Point mutations in a nanobody against a histidine kinase domain protein

The target was a signal transduction histidine kinase dimerisation/phosphoacceptor domain-containing protein from Acidobacteriaceae.

Target sequence: MTEPTKVQPIPSAQALHLRQLSHDLSNALEVILQTSFLLGTIELDENGRQWRQMLDQGVQQATNINRELRDYVRSQSENAAV

Starting nanobody, numbered sequentially along the chain: QVQLVETGGGLVQPGGSLRLSCAASGFTFSWSLMGWARQVPGKGLEWVSYINALGISLYQSSVKGRFTISRDNAKSTVYLQMNSLKPEDTAVYYCARYSVSLEDGRSVAEADYWGQGTQVTVSS

Folding the sequences together gives this model.
């Protein structure tokens, strides 16, 4: 028994919507990074500096995951065009 | 092409007010980190204020309480309302767009575009 859903591509309208959501998420992550930069322009104690570093690392990880999501959607949509 | 155009500078007496405008084009303004810097005569360039995409602002201590930065995303414009002006506020004021990135796992910002500047002169 073949698995037709594993070959079936993401429909164009859904792929477009997913890409739009990923773009919005990327913009939101950039705003968080802007705010982290602003936080660093005031004097922070050691805990504040550590928490800001953790925030920046979390943004980097989320950014990387979002990029992988966009690449996955593209690969499944480009296969759909075939 | 990114373009930033400042207007609103001029000559004003101490205690007076001015409003600077920065019209932006060539990028998605509503997601940007924007700010103002000034070149004081005989001194280097110093930052004045930042405003992030959510409208959260920060001010250099010497202008806090007197200056207000704001943005209008519909008009792609940043403003600097300058009240209670002093002779030491005399400078060329520049609008800037900031690029934020991670350097050694820490957020940093650099101005990647500047306007032409507008002269503010506070004098009796």
């Amino acid at each position: 028994m073949t698995e037709p859903t594993k070959v079936q591509p993401i429909p164009s309208a859904q792929a477009l919507h997913l890409r739009q959501l990923s773009h919005d998420l990327s913009n939101a992550l950039e705003v968080i990074l802007q705010t982290s930069f602003l936080l660093g322009t005031i004097e922070l104690d050691e805990n504040g500096r550590q928490w800001r570093q953790m925030l920046d690392q979390g943004v980097q990880q989320a950014t990387n995951i979002n990029r992988e999501l966009r690449d996955y959607v593209r690969s499944q949509s480009e296969n759909a065009a075939v | 092409q990114v373009q930033l155009v400042e207007t609103g500078g001029g000559l004003v007496q101490p205690g007076g007010s001015l409003r600077l405008s920065c019209a932006a084009s060539g990028f998605t303004f509503s997601w940007s980190l924007m700010g103002w810097a000034r070149q004081v005569p005989g001194k280097g360039l110093e930052w004045v204020s930042y405003i992030n995409a959510l409208g959260i602002s920060l001010y250099q201590s010497s202008v806090k309480g007197r200056f207000t930065i704001s943005r209008d995303n519909a008009k792609s414009t940043v403003y600097l309302q300058m009240n209670s002006l002093k002779p030491e506020d005399t400078a060329v004021y520049y609008c800037a767009r900031y690029s934020v990135s991670l350097e050694d796992g820490r957020s940093v910002a650099e101005a990647d575009y500047w306007g032409q500047g507008t002269q503010v002169t506070v004098s009796s």

Structures and outcomes alike were computed, not measured, so every verdict on binding is a prediction from a modelled interface.

In round 1, Gly105Phe in the nanobody's CDR3 decreased predicted affinity relative to the starting design, which remained the template, the best design so far. Gly105 had only grazed target Gln53 and Asp56, and the variant could not be placed reliably on the target. Its contacts therefore offered no explanation, although the loop may need glycine's small size or backbone freedom here.

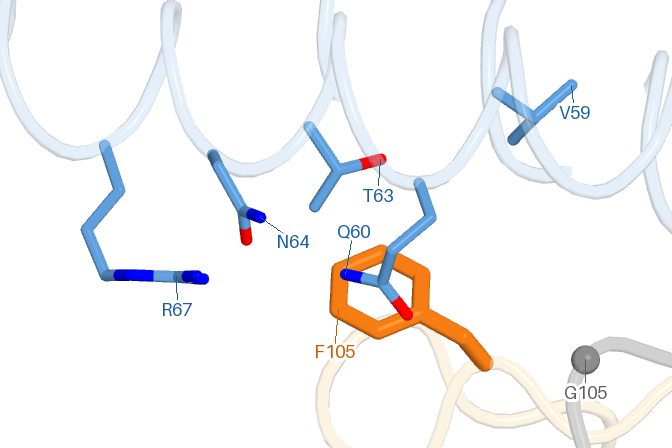
Gly105Phe laid onto the template's pose, with the old residue in gray, the new one in orange, and target Val59, Gln60, Thr63, Asn64 and Arg67 in blue. Only one of the repeated predictions is pictured each time, with dashes for its possible hydrogen bonds; some don't hold up in repeat predictions, and the text doesn't count them.

Round 2 tested Leu102Met in CDR3, and predicted affinity was essentially unchanged. Methionine lay against target Leu33, Asp56 and Gln60 just as leucine had, although nanobody Ser107 lost its packing against target Phe37. Another nonpolar side chain of similar size apparently served equally well, and the template kept leucine.

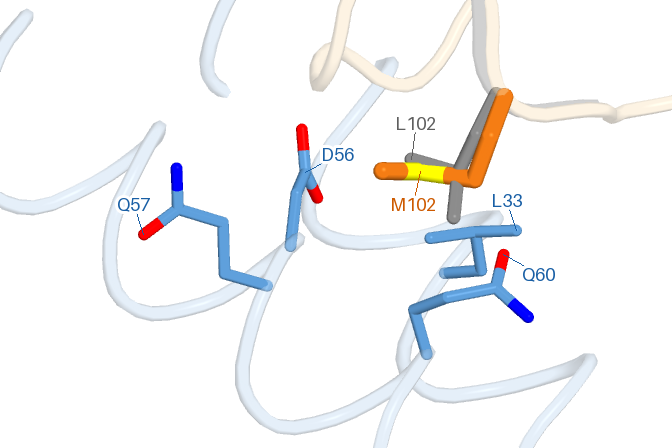
Leu102Met beside target Leu33, Asp56, Gln57 and Gln60.

The CDR1 mutation Leu33His, in round 3, underperformed in silico and was dropped. The nanobody's Leu33 had rested on target Gln34 and Phe37, whereas the histidine variant had no dependable binding geometry. A plausible reading is that a polar imidazole ring was a poor substitute for an aliphatic side chain next to the phenyl ring.

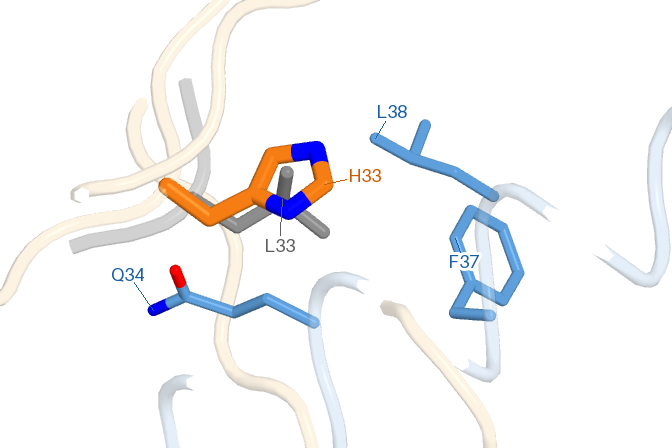
Nanobody mutation Leu33His with target Gln34, Phe37 and Leu38.

In round 4, Asn52Thr in CDR2 increased predicted affinity, and the variant became the template. Asparagine had packed against target Gln34 and Leu38 and hydrogen bonded to Thr35; threonine kept the packing and gave up the bond. Elsewhere, nanobody Val100 gained packing and a backbone hydrogen bond with target Glu30, nanobody Trp31 reached target Ala28, and nanobody Tyr50 lost touch with target Leu38. The compact, branched threonine may have let the loops settle more favorably against the helix, outweighing the lost bond.

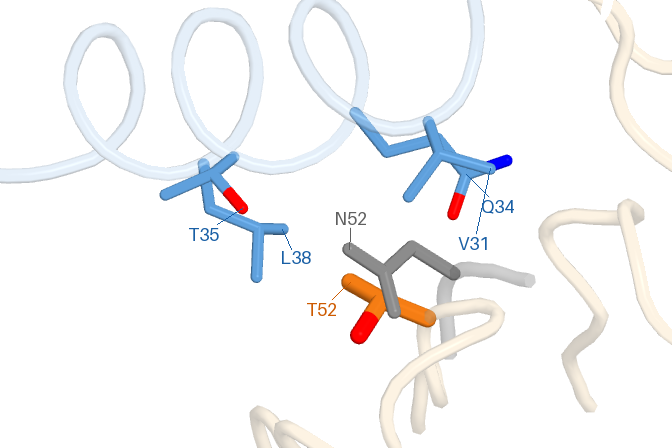
Asn52Thr with target Val31, Gln34, Thr35 and Leu38.

Round 5 introduced Ile56Ala, also in CDR2, which outperformed the template in silico and was carried forward with Asn52Thr. Isoleucine had pressed against target Leu38, while alanine scarcely reached it. Reduced contact does not by itself explain a gain, but the larger side chain may have crowded this part of the interface.

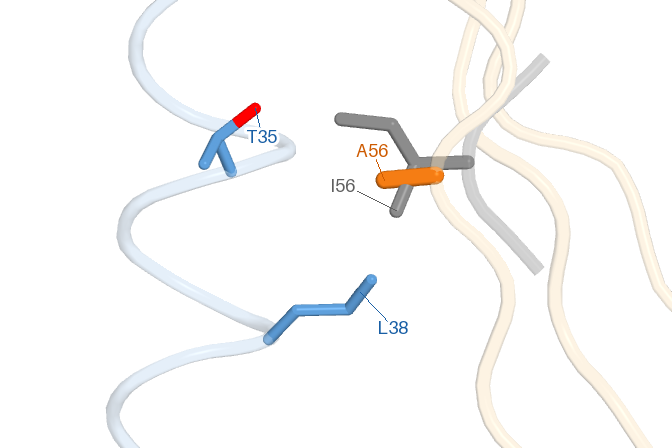
Ile56Ala near target Thr35 and Leu38.

Glu103Arg, the CDR3 mutation of round 6, made no appreciable difference to predicted affinity and was not retained. Neither glutamate nor arginine held a lasting contact with the target. Tolerance of a full charge reversal suggested that this side chain mainly faced solvent.

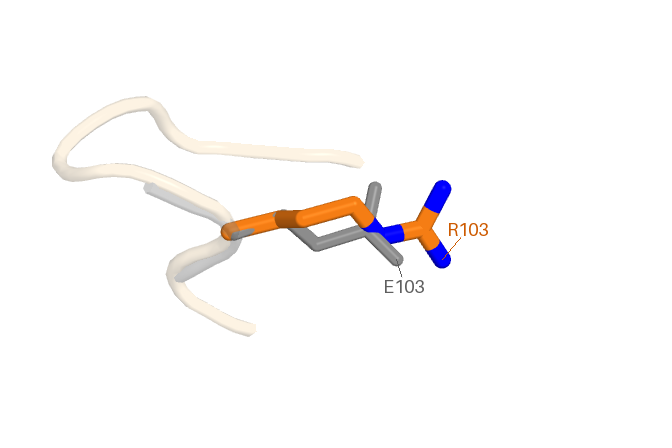
Glu103Arg, with no target residue close enough to be drawn.

In round 7, Gly105Pro in CDR3 decreased predicted affinity. Where glycine had only brushed target Asp56, proline packed against both Asp56 and Leu33 of the target, and nanobody Arg106 gained a salt bridge to Asp56. However, nanobody Leu102 exchanged target Asp56 and Gln60 for Leu29 and Glu30, and nanobody Leu58 lost target Leu38. Proline restricts the backbone, and it probably bought its new contacts by forcing the loop into a less favorable arrangement. Glycine, now preferred over both phenylalanine and proline, stayed in the template.

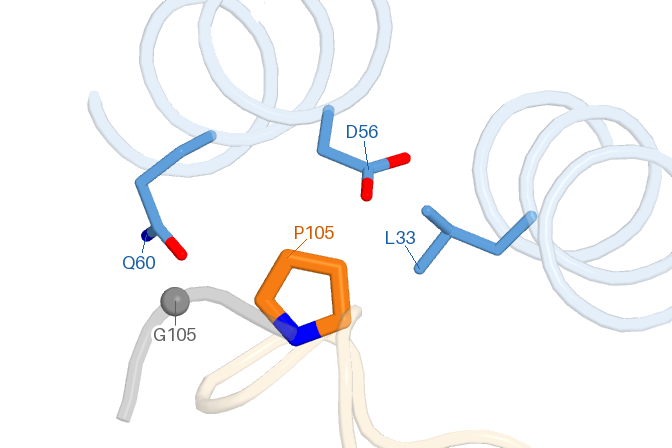
Gly105Pro with target Leu33, Asp56 and Gln60, the template laid onto the variant's pose.

Round 8 tested Trp31Asn in CDR1, and the variant performed about as well as the template in silico. Tryptophan's packing against target Asn27, Ala28 and Val31 disappeared, but the hydrogen bond from its backbone to target Gln34 survived. A main-chain bond can persist under many side chains, and the large indole ring seemed to add little net benefit. The template was left as it was.

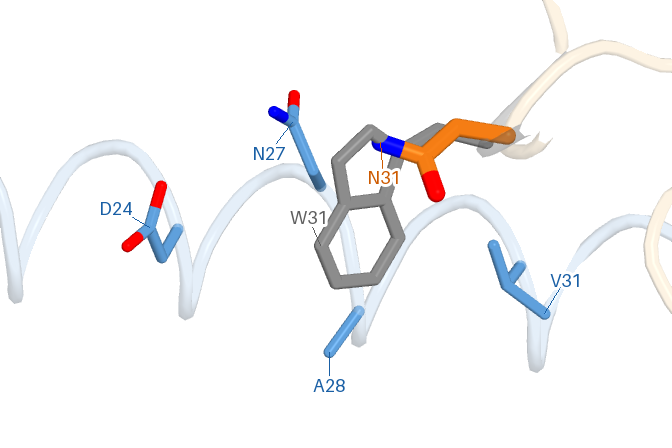
Trp31Asn with target Asp24, Asn27, Ala28 and Val31.

With Leu102Lys in round 9, predicted affinity decreased, and the mutation was discarded. Leucine at this CDR3 position had fitted against target Leu33, Asp56 and Gln60. Lysine lost the first of these and only skimmed the others, forming no salt bridge despite the nearby aspartate. Together with the tolerance of methionine, this suggested that the site rewarded nonpolar packing more than a complementary charge.

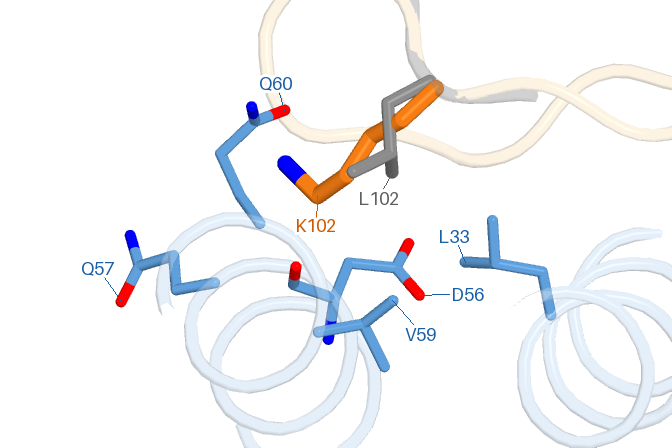
Leu102Lys with target Leu33, Asp56, Gln57, Val59 and Gln60.

In round 10, Val100Tyr in CDR3 caused a large decrease in predicted affinity. Valine had nestled among target Glu30, Leu33 and Gln34, with its backbone hydrogen bonded to Glu30. Tyrosine lay against target Leu33 and Phe37 instead, without that bond. The disturbance spread along the loop: nanobody Leu102 and Ser107 both lost target Leu33, and Ser107 also lost its hydrogen bond to the backbone of target Phe37. The aromatic ring was probably too large for the space and displaced its neighbors, and valine was kept.

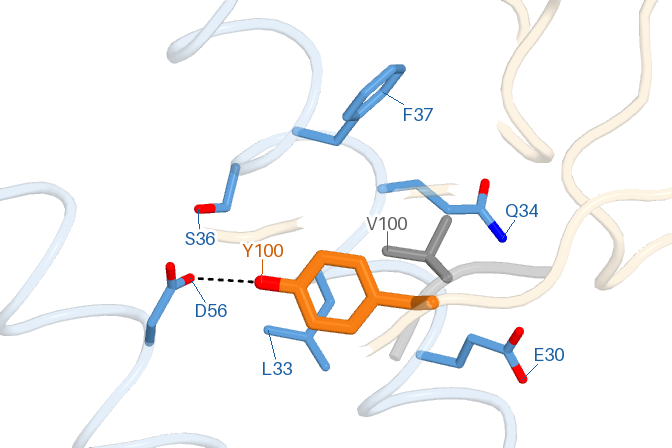
Val100Tyr with target Glu30, Leu33, Gln34, Ser36, Phe37 and Asp56.

Leu102Ile, in round 11, left predicted affinity about where it was and was not adopted. Isoleucine met the same target residues as leucine, namely Leu33, Asp56 and Gln60. Since leucine, methionine and isoleucine were roughly interchangeable and lysine was not, hydrophobic character appeared to matter more here than exact shape.

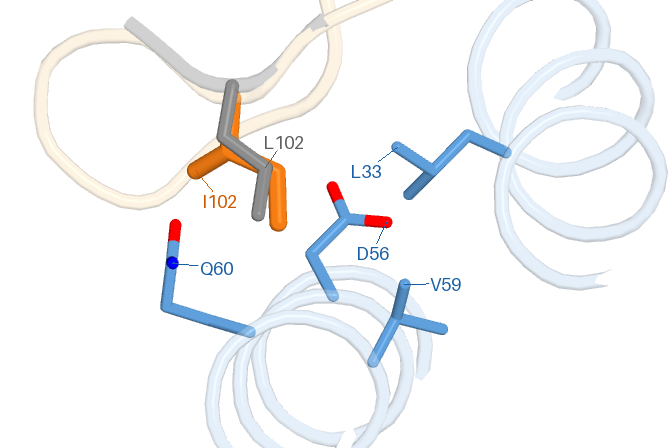
Leu102Ile with target Leu33, Asp56, Val59 and Gln60.

Round 12 introduced Leu58Thr in CDR2, and predicted affinity increased. Threonine preserved leucine's packing against target Leu38 and Thr41 and added a hydrogen bond to Thr41. With both a methyl and a hydroxyl group, it seemed well matched to a patch where nonpolar and polar side chains sit together. The mutation joined Asn52Thr/Ile56Ala in the template.

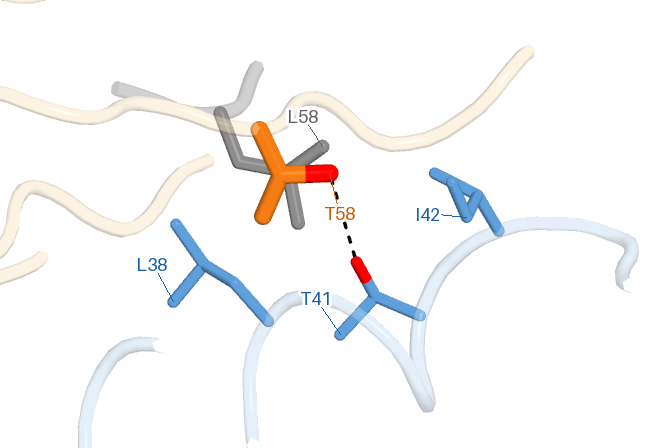
Leu58Thr with target Leu38, Thr41 and Ile42.

In round 13, the CDR2 mutation Ala53Thr underperformed in silico and was set aside. Threonine retained alanine's contact with target Val31 and its backbone hydrogen bond to target Gln34, and it added a side-chain bond to that glutamine. These contacts did not account for the decrease. The cost of fitting a branched side chain, or of stripping water from its hydroxyl, may have exceeded what the bond returned.

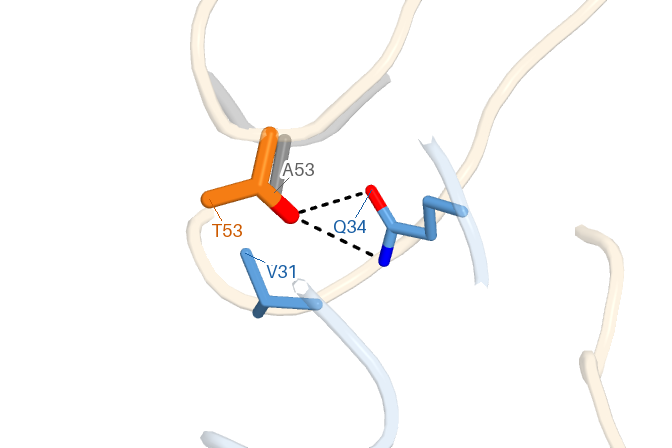
Ala53Thr with target Val31 and Gln34.

Round 14 tested Ala109Trp in CDR3, which decreased predicted affinity. Both residues made contact with target Phe37, but with tryptophan present, nanobody Ser107 lost its hydrogen bonds to target Ser36 and the Phe37 backbone, as well as the bond from its own backbone to target Arg52. As in round 10, added bulk appeared to disturb a nearby polar network. Alanine remained in the template.

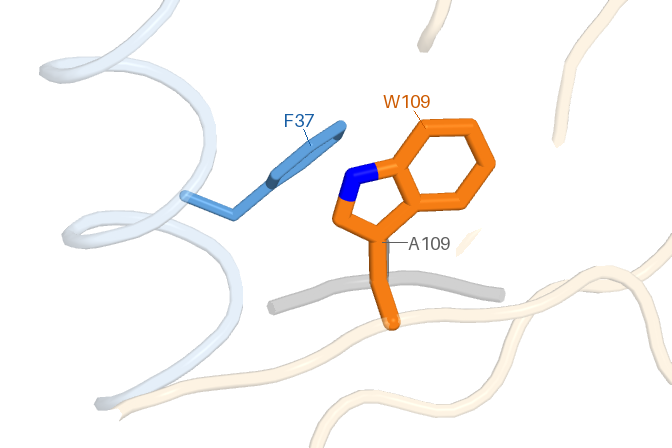
Ala109Trp beside target Phe37.

In round 15, Trp31Asn was applied to the template that now carried Thr58, and predicted affinity again held steady. In this model tryptophan's packing was confined to target Asn27. Asparagine gave that up and kept the backbone hydrogen bond to target Gln34, supporting the inference that the ring was dispensable. The mutation was not carried forward.

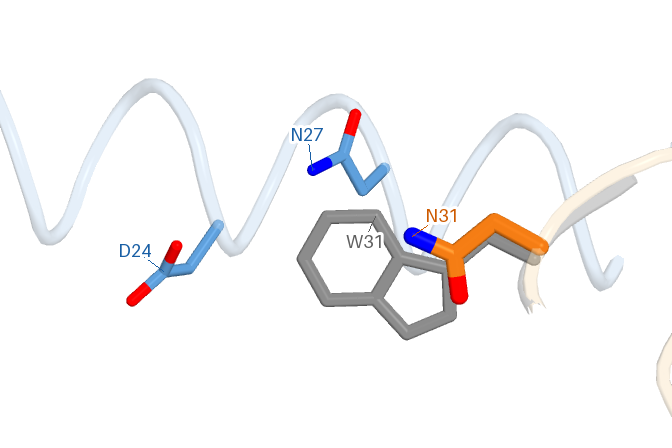
Trp31Asn with target Asp24 and Asn27.

Val108Ile, in round 16, was neutral in silico and was not kept. At this CDR3 position both valine and isoleucine made only glancing contact with target Phe37, so the extra methylene group apparently found nothing useful to fill.

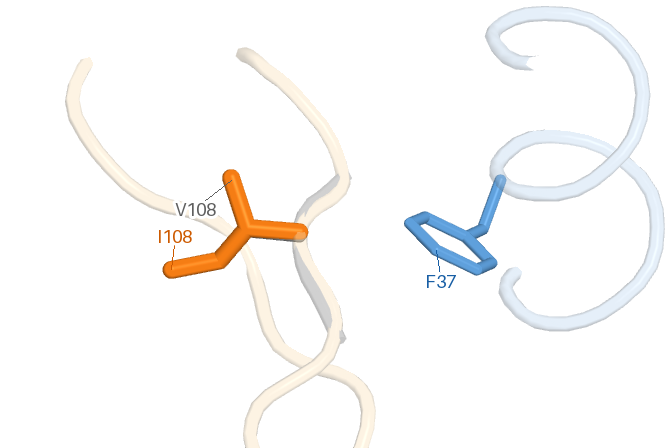
Val108Ile near target Phe37.

The best design of the series was Asn52Thr/Ile56Ala/Leu58Thr, with all three mutations in CDR2. It far outperformed the starting nanobody in silico, and its interface was modelled with confidence.

Its sequence was: QVQLVETGGGLVQPGGSLRLSCAASGFTFSWSLMGWARQVPGKGLEWVSYITALGASTYQSSVKGRFTISRDNAKSTVYLQMNSLKPEDTAVYYCARYSVSLEDGRSVAEADYWGQGTQVTVSS

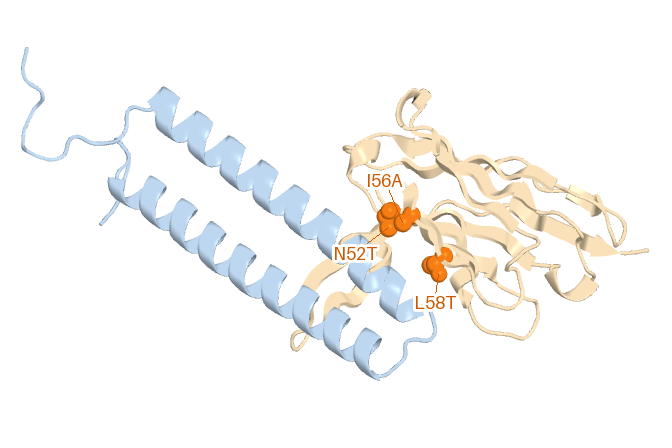
The whole final complex, with the target in pale blue, the nanobody in pale orange and the side chains that differ from the start as orange spheres.

Overall, the predictions favored a binder that covered the target's helical surface from Asn27 to Thr41 and reached across to its Arg52, Asp56, Val59 and Gln60. At the center, target Gln34 hydrogen bonded to the backbones of nanobody residues 31 and 53, while target Phe37 was met by nanobody Leu33, Tyr50, Ser107 and Ala109. In CDR2, compact side chains were preferred at the positions tested: threonine at 52 against target Gln34 and Leu38, alanine at 53 and 56, and threonine at 58 to bond with target Thr41. Nanobody Leu54 and framework Trp47, neither of which was varied, covered target Val31 and Thr41 respectively.

In CDR3, the predictions favored valine over a large aromatic at 100, a medium-sized hydrophobic residue at 102, glycine at 105 and alanine at 109. This arrangement left nanobody Ser107, itself never mutated, hydrogen bonded to target Ser36, Arg52, Asp56 and the Phe37 backbone. Nanobody positions 31, 103 and 108 tolerated the substitutions tried without benefiting from them. The choices to avoid in the binder, according to the models, were bulky aromatics at 100, 105 and 109, proline at 105, lysine at 102, histidine at 33 and threonine at 53. An added hydrogen bond or salt bridge was no assurance of higher predicted affinity, and seemed to help only when the surrounding residues still fitted well.